# Edits to a minibinder against a Bartonella DUF883 family protein

The target was a DUF883 family protein from unclassified Bartonella.

Target sequence: MAKENENTAEQADLEKQVADLRKDIAAIASTLSDLGSKKLNEAKDRAQTMYENARAQGDEALHEARDKLSQTQDSMCACVREKPMASLAIAAGIGFVLGQILRR

Starting binder: NNHDEEEKELIIELIIQTTFVIKKVERLIDELEKAGKPKYKELIKALKKMLRNLKAMLEIFIEALQ

A model of the two together, with the target as the first chain:
């Protein structure tokens, strides 16, 4: 009973977060493939490896996320690239991300 | 060159995307470690490996922008 409550809520939240991560990785891979630059081939290999490793790790938790990520990849390429901010956001974002990574 | 500028725009998008994913992965790892349940051990390990790859990719993208 208590296990069921905790598992249900935590499992749903975890599945959503994993699905979001795989979706984001697919978007990165898609943008990388648009570049075609050979000097980014290492980054492309790392993204593919991350996707496969994420798939292998929580079999049941990741199966539905993997399917949704593959389906969303085509749509998300157009949407995610639409976004973001200007070059100024990138400079600030880099410093912010490094600080966040070091913090945690 | 127009080609260089278009490539830089895509690289900037990659940096933004990778930065957001890094933050999400860090947050997820932190949440799973605080939960402390044994069933998350392998997922945490995989997420930490993913985080290392994301950081390496981010450095590659930043270098490519320069």
């Amino acid at each position: 009973m208590a296990k069921e409550n905790e598992n249900t809520a935590e499992q749903a939240d975890l599945e959503k977060q994993v699905a979001d991560l795989r979706k984001d990785i697919a978007a990165i891979a898609s943008t990388l493939s648009d570049l075609g630059s050979k000097k980014l081939n290492e980054a492309k290999d790392r993204a593919q490896t991350m996707y496969e490793n994420a798939r292998a790790q929580g079999d049941e938790a990741l199966h539905e996320a993997r399917d949704k990520l593959s389906q969303t990849q085509d749509s998300m390429c157009a949407c995610v690239r639409e976004k973001p901010m200007a070059s100024l956001a990138i400079a600030a974002g880099i410093g912010f991300v490094l600080g966040q990574i070091l913090r945690r | 060159n127009n080609h260089d500028e278009e490539e830089k725009e895509l690289i900037i998008e990659l940096i933004i995307q990778t930065t957001f994913v890094i933050k999400k992965v860090e947050r997820l790892i932190d949440e799973l470690e605080k939960a402390g349940k044994p069933k998350y051990k392998e997922l945490i390990k995989a997420l930490k490996k993913m985080l290392r790859n994301l950081k390496a990719m981010l450095e590659i993208f930043i270098e490519a922008l320069q």

All structures were computed rather than measured, and every effect on binding reflects a model's assessment of the predicted interface.

## K39D, M50F and F61L

Binder K39 grazed target N7. Also on helix 2, M50 packed against target I25, M50 and A54, and F61 against target L32, L40 and A43. The variant underperformed the starting design in silico and had no reliable pose. Reshaping two hydrophobic contacts at once may have spoiled the fit.

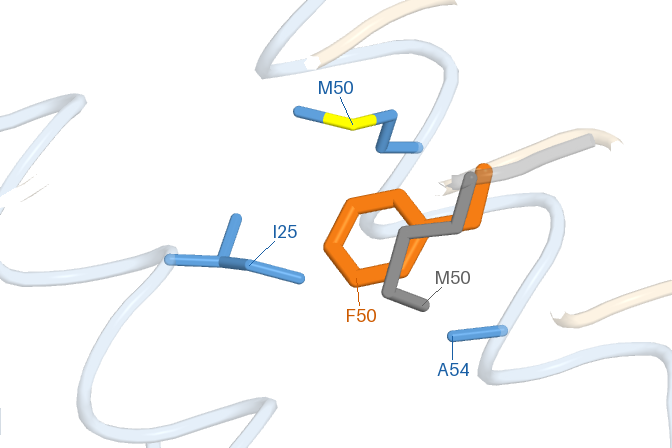
Binder M50F, overlaid on the earlier pose, near target I25, M50 and A54, with the old side chain gray, the new one orange and target residues blue. Here and below, any dashes link polar atoms that lie close in one sampled model; the description keeps to bonds found in a majority of the models.

## N1S and E42G

Binder N1, at the terminus, had no steady contact, and E42 on helix 2 only brushed target Q57. Computed binding went up, and this variant became the incumbent. Neither new residue engaged the target consistently, but the pose shifted. Binder E31 lost a hydrogen bond to target Q17 and left the vicinity of target D13, so relief of charge repulsion may have helped.

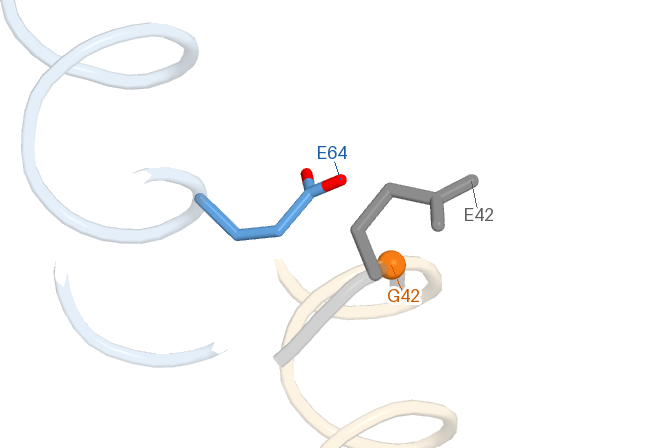
Binder E42G near target E64, with the old binder overlaid on the new pose.

## L10F, K24E and N53E

On binder helix 1, L10 lay against target D34 and L35, and K24 formed a salt bridge with target D24. Binder N53 touched target M50. The combination was predicted to be severely damaging, and no dependable pose emerged. Placing glutamate opposite an aspartate plausibly turned attraction into repulsion, although the other edits may have contributed.

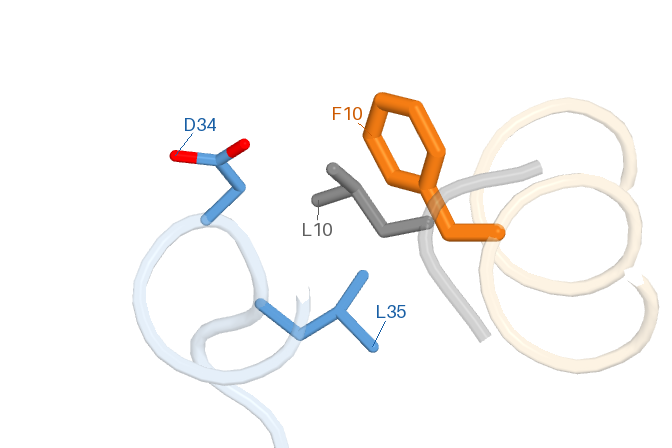
Binder L10F beside target D34 and L35.

## F20V and G42E

Neither binder F20 on helix 1 nor G42 held a steady contact. The pair was predicted to be tolerated, without displacing the incumbent. V20 packed against target I90 and I94, while E42 stayed unengaged. Restoring glutamate at no apparent cost suggested that glycine was not essential, unless the valine compensated.

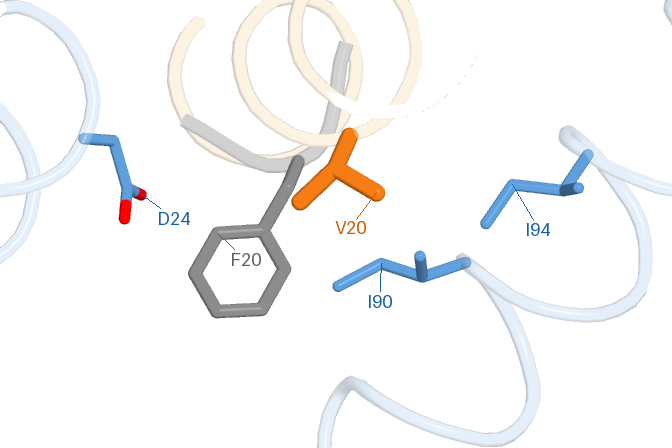
Binder F20V near target D24, I90 and I94.

## F20Y, L54I and A64S

Binder F20 and L54 lacked consistent partners, and A64, near the end of helix 2, grazed target L40. This variant was expected to be a weaker binder than the incumbent. Its pose was uncertain, leaving no contacts to explain the loss. Isoleucine and serine favor helices less than the residues they replaced, which may have mattered.

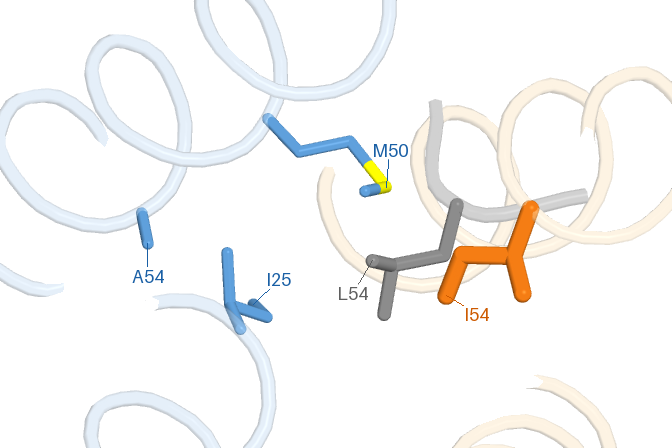
Binder L54I near target I25, M50 and A54.

## G42N and L54W

Both edits fell on binder helix 2, where G42 and L54 had no stable target contacts. Computed binding went down, and the binder could not be placed reliably. Both substitutions at position 54 had now accompanied losses, hinting that leucine's shape suited the site, though neither was tested alone.

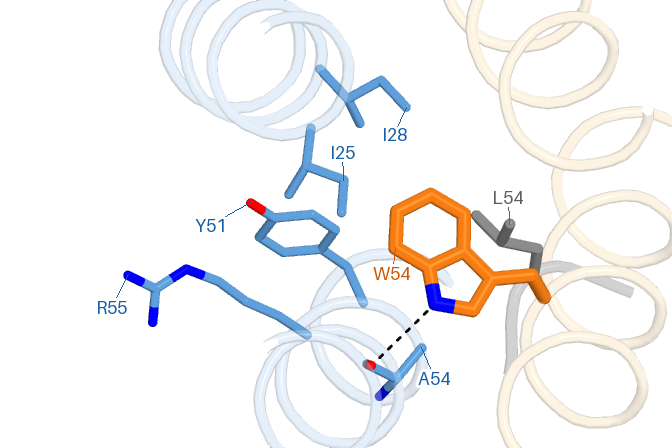
Binder L54W amid target I25, I28, Y51, A54 and R55.

## L28Y and Y40R

Binder L28 rested on target Q17. Binder Y40, early in helix 2, hydrogen-bonded to target E10 and packed against E10 and L14. The variant matched the incumbent approximately in silico and was not retained. In a shifted pose, Y28 reached target L21 as well as Q17, while R40 kept only L14. The added packing may have offset the lost hydrogen bond.

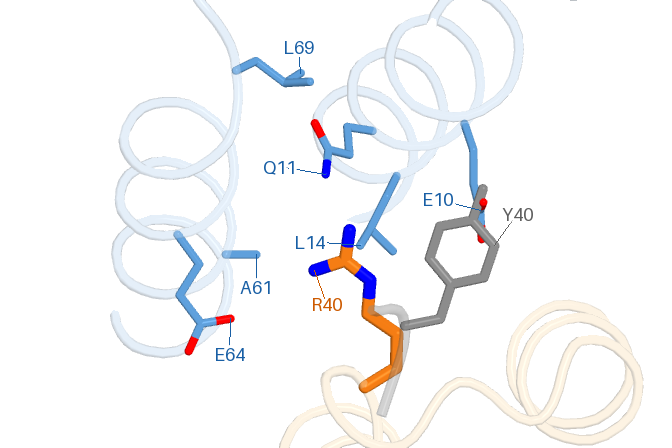
Binder Y40R near target E10, Q11, L14, A61, E64 and L69.

## N53Q and F61L

On helix 2, binder N53 contacted target M50, and F61 contacted target L32. The variant underperformed in silico, with no trustworthy pose. F61L had now appeared in two unfavorable combinations, consistent with a need for the larger aromatic side chain, but N53Q could also have been responsible.

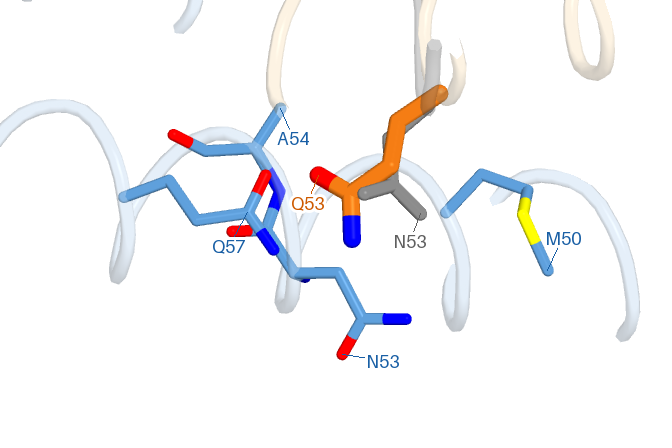
Binder N53Q, overlaid on the earlier pose, near target M50, N53, A54 and Q57.

## L10R, T19L and M57H

Binder L10 packed against target D34 and L35, T19 against target I94, and M57 against target A47 and M50. Computed binding fell sharply, and the pose was unresolved. Arginine and histidine brought charge or polarity to largely hydrophobic contacts, a plausible cause that could not be separated from T19L.

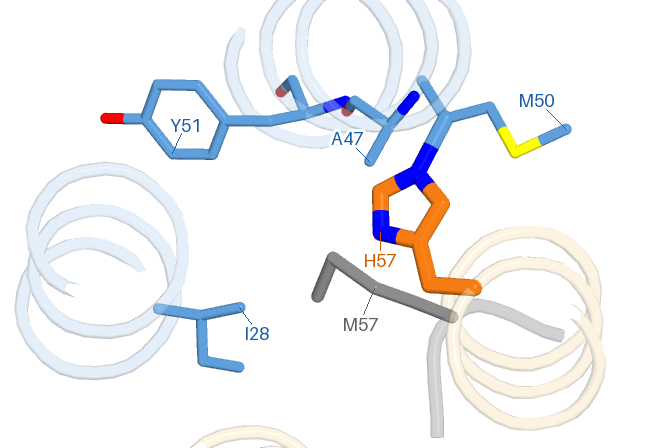
Binder M57H among target I28, A47, M50 and Y51.

## E6R, V25T and K45R

Binder V25, midway along helix 1, packed against target L21, whereas E6 and K45 had no regular partners. These edits were predicted to be advantageous together and were carried forward. T25 only brushed L21, and neither arginine made a steady contact. Elsewhere, binder K23, R27 and K39 gained packing against target I90, A86 and T72, respectively, while binder K37 lost its salt bridge to target E10. The benefit therefore seemed indirect.

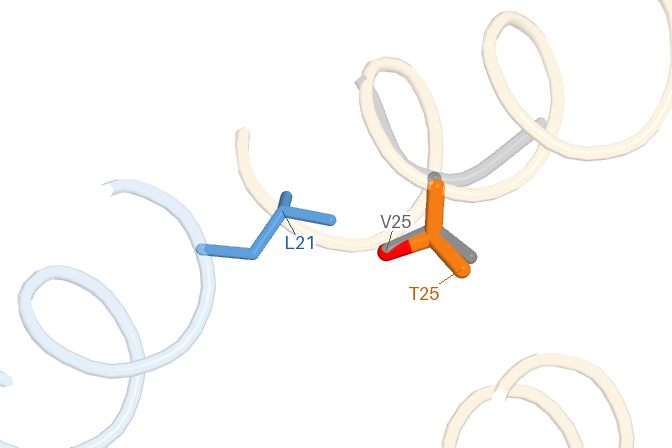
Binder V25T beside target L21.

## E7D and K41R

Binder E7, early in helix 1, hydrogen-bonded to the backbone of target G36 and touched target L40. Binder K41 was unengaged. The variant outperformed the incumbent in silico and replaced it. D7 bonded to the backbone of target S37 and packed against S37 and L40, while binder I11 gained contact with target L35. R41 found no steady partner. The shorter acid may have let the helix settle closer to this target loop.

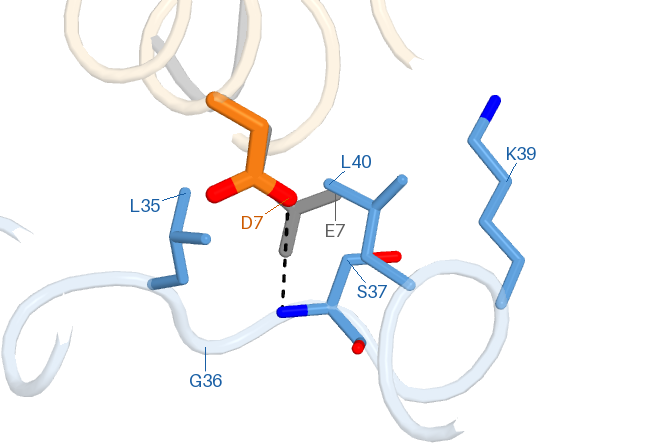
Binder E7D near target L35, G36, S37, K39 and L40.

## L14V and Y40R

Binder L14 on helix 1 sat against target T31, L32 and L35, and binder Y40 against target L14. A much weaker binder was expected from this pair. The pose moved, V14 no longer reached L35, and binder D4 lost its salt bridge to target K39. R40 kept target L14 and hydrogen-bonded to target Q11. Because Y40R had been tolerated in another combination, the shortened side chain at position 14 was the likelier cause.

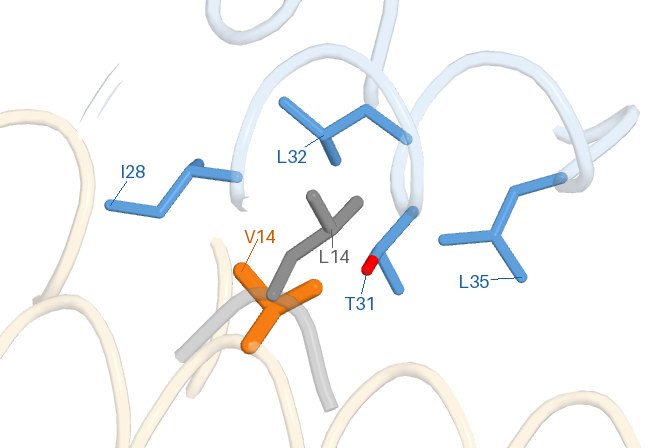
Binder L14V near target I28, T31, L32 and L35.

## I11L and P38E

Binder I11 packed against target L35, while P38, in the loop between the binder's helices, had no steady contact. Computed binding rose, making this variant the incumbent. L11 retained L35, and E38 remained unengaged. Binder K39 exchanged its packing on target T72 for a backbone hydrogen bond to target K68. Removing proline may have let the loop adjust, or leucine may have suited helix 1 better.

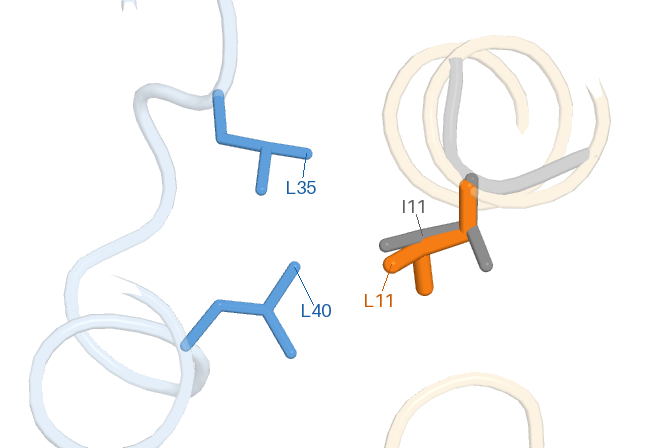
Binder I11L near target L35 and L40.

## L28N and I60L

Binder L28 contacted target L14 and Q17, and binder I60 on helix 2 contacted target A43, R46 and A47. The edits were predicted to be strongly damaging. In an altered pose, N28 kept only Q17, L60 lay against target E42 and A43, and binder D7 lost its hydrogen bond to target S37. Reduced hydrophobic packing at position 28, changed branching at position 60, or both may have unseated the helices.

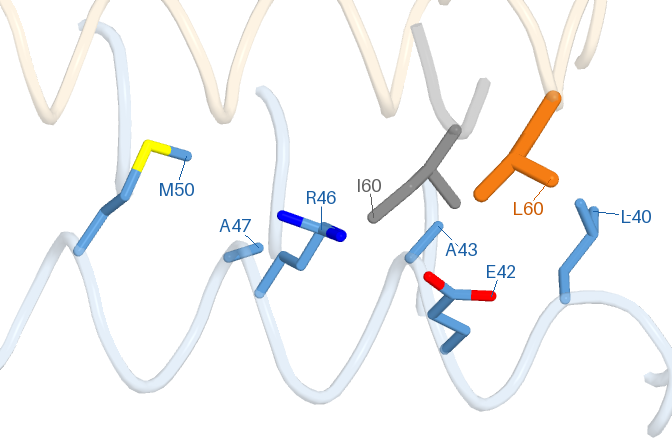
Binder I60L near target L40, E42, A43, R46, A47 and M50.

## K8R and F20G

On helix 1, binder K8 had no consistent partner, while F20 now packed against target D24 and I90. Computed binding was essentially unchanged, and the incumbent stood. Neither new residue made a steady contact. The phenyl ring thus appeared dispensable, in keeping with the earlier tolerance of valine.

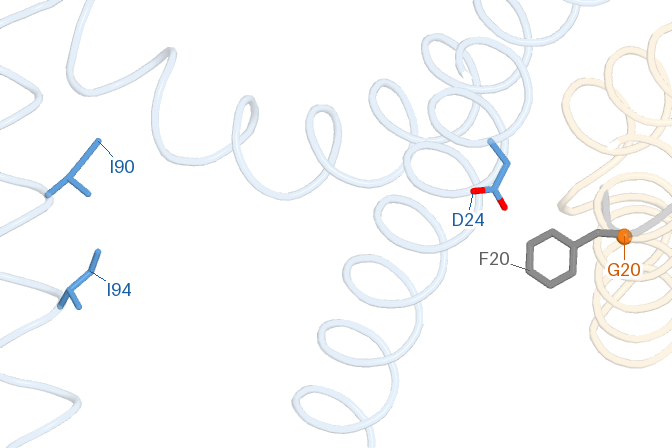
Binder F20G near target D24, I90 and I94.

## T18K and A56I

Binder T18 on helix 1 grazed target I28, and A56 on helix 2 packed against target M50. The variant greatly underperformed in silico and yielded no reliable pose. A charge beside target I28, or extra bulk against target M50, may have obstructed close packing.

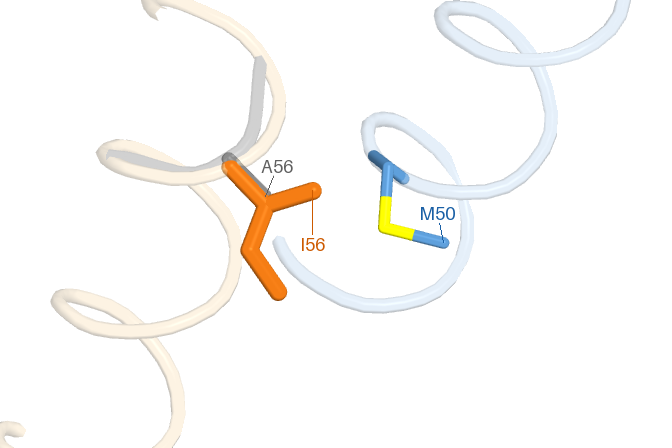
Binder A56I beside target M50.

## Final design and target preferences

The best design was the I11L and P38E variant, which also carried N1S, E6R, E7D, V25T, K41R, E42G and K45R. It far outperformed the starting binder in silico, and its interface was predicted with confidence.

Final binder: SNHDERDKELLIELIIQTTFVIKKTERLIDELEKAGKEKYRGLIRALKKMLRNLKAMLEIFIEALQ

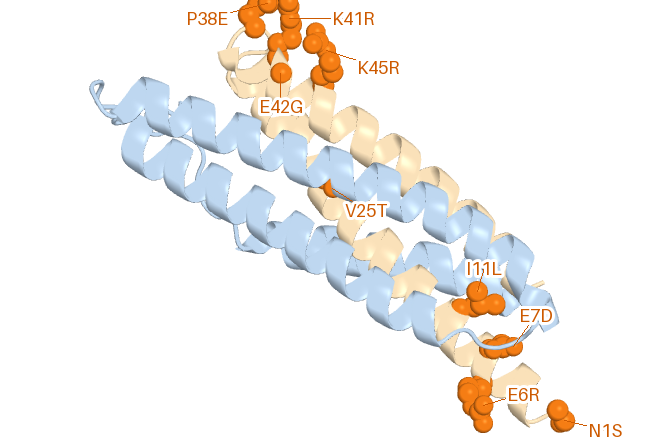
The final complex, with the target pale blue, the binder pale orange and side chains differing from the start shown as orange spheres.

The predictions favored hydrophobic packing along both binder helices. On helix 1, leucines at 10, 11 and 14 covered target L35, and binder L28 met target L14. On helix 2, M50, M57, I60 and F61 packed across target I25, I28, L32 and the stretch from A43 to Q57. Polar contacts supplemented this core, with binder D4 paired to target K39, D7 to target S37, and K24 to target D24. Position 20 accepted smaller residues.

Although edits were always tested in groups, the predictions argued against shortening binder L14 or F61, adding polarity at 10, 18, 28 or 57, reversing the charge at 24, and adding bulk at 10, 50, 54 or 56. They favored preserving the core while making conservative or peripheral edits.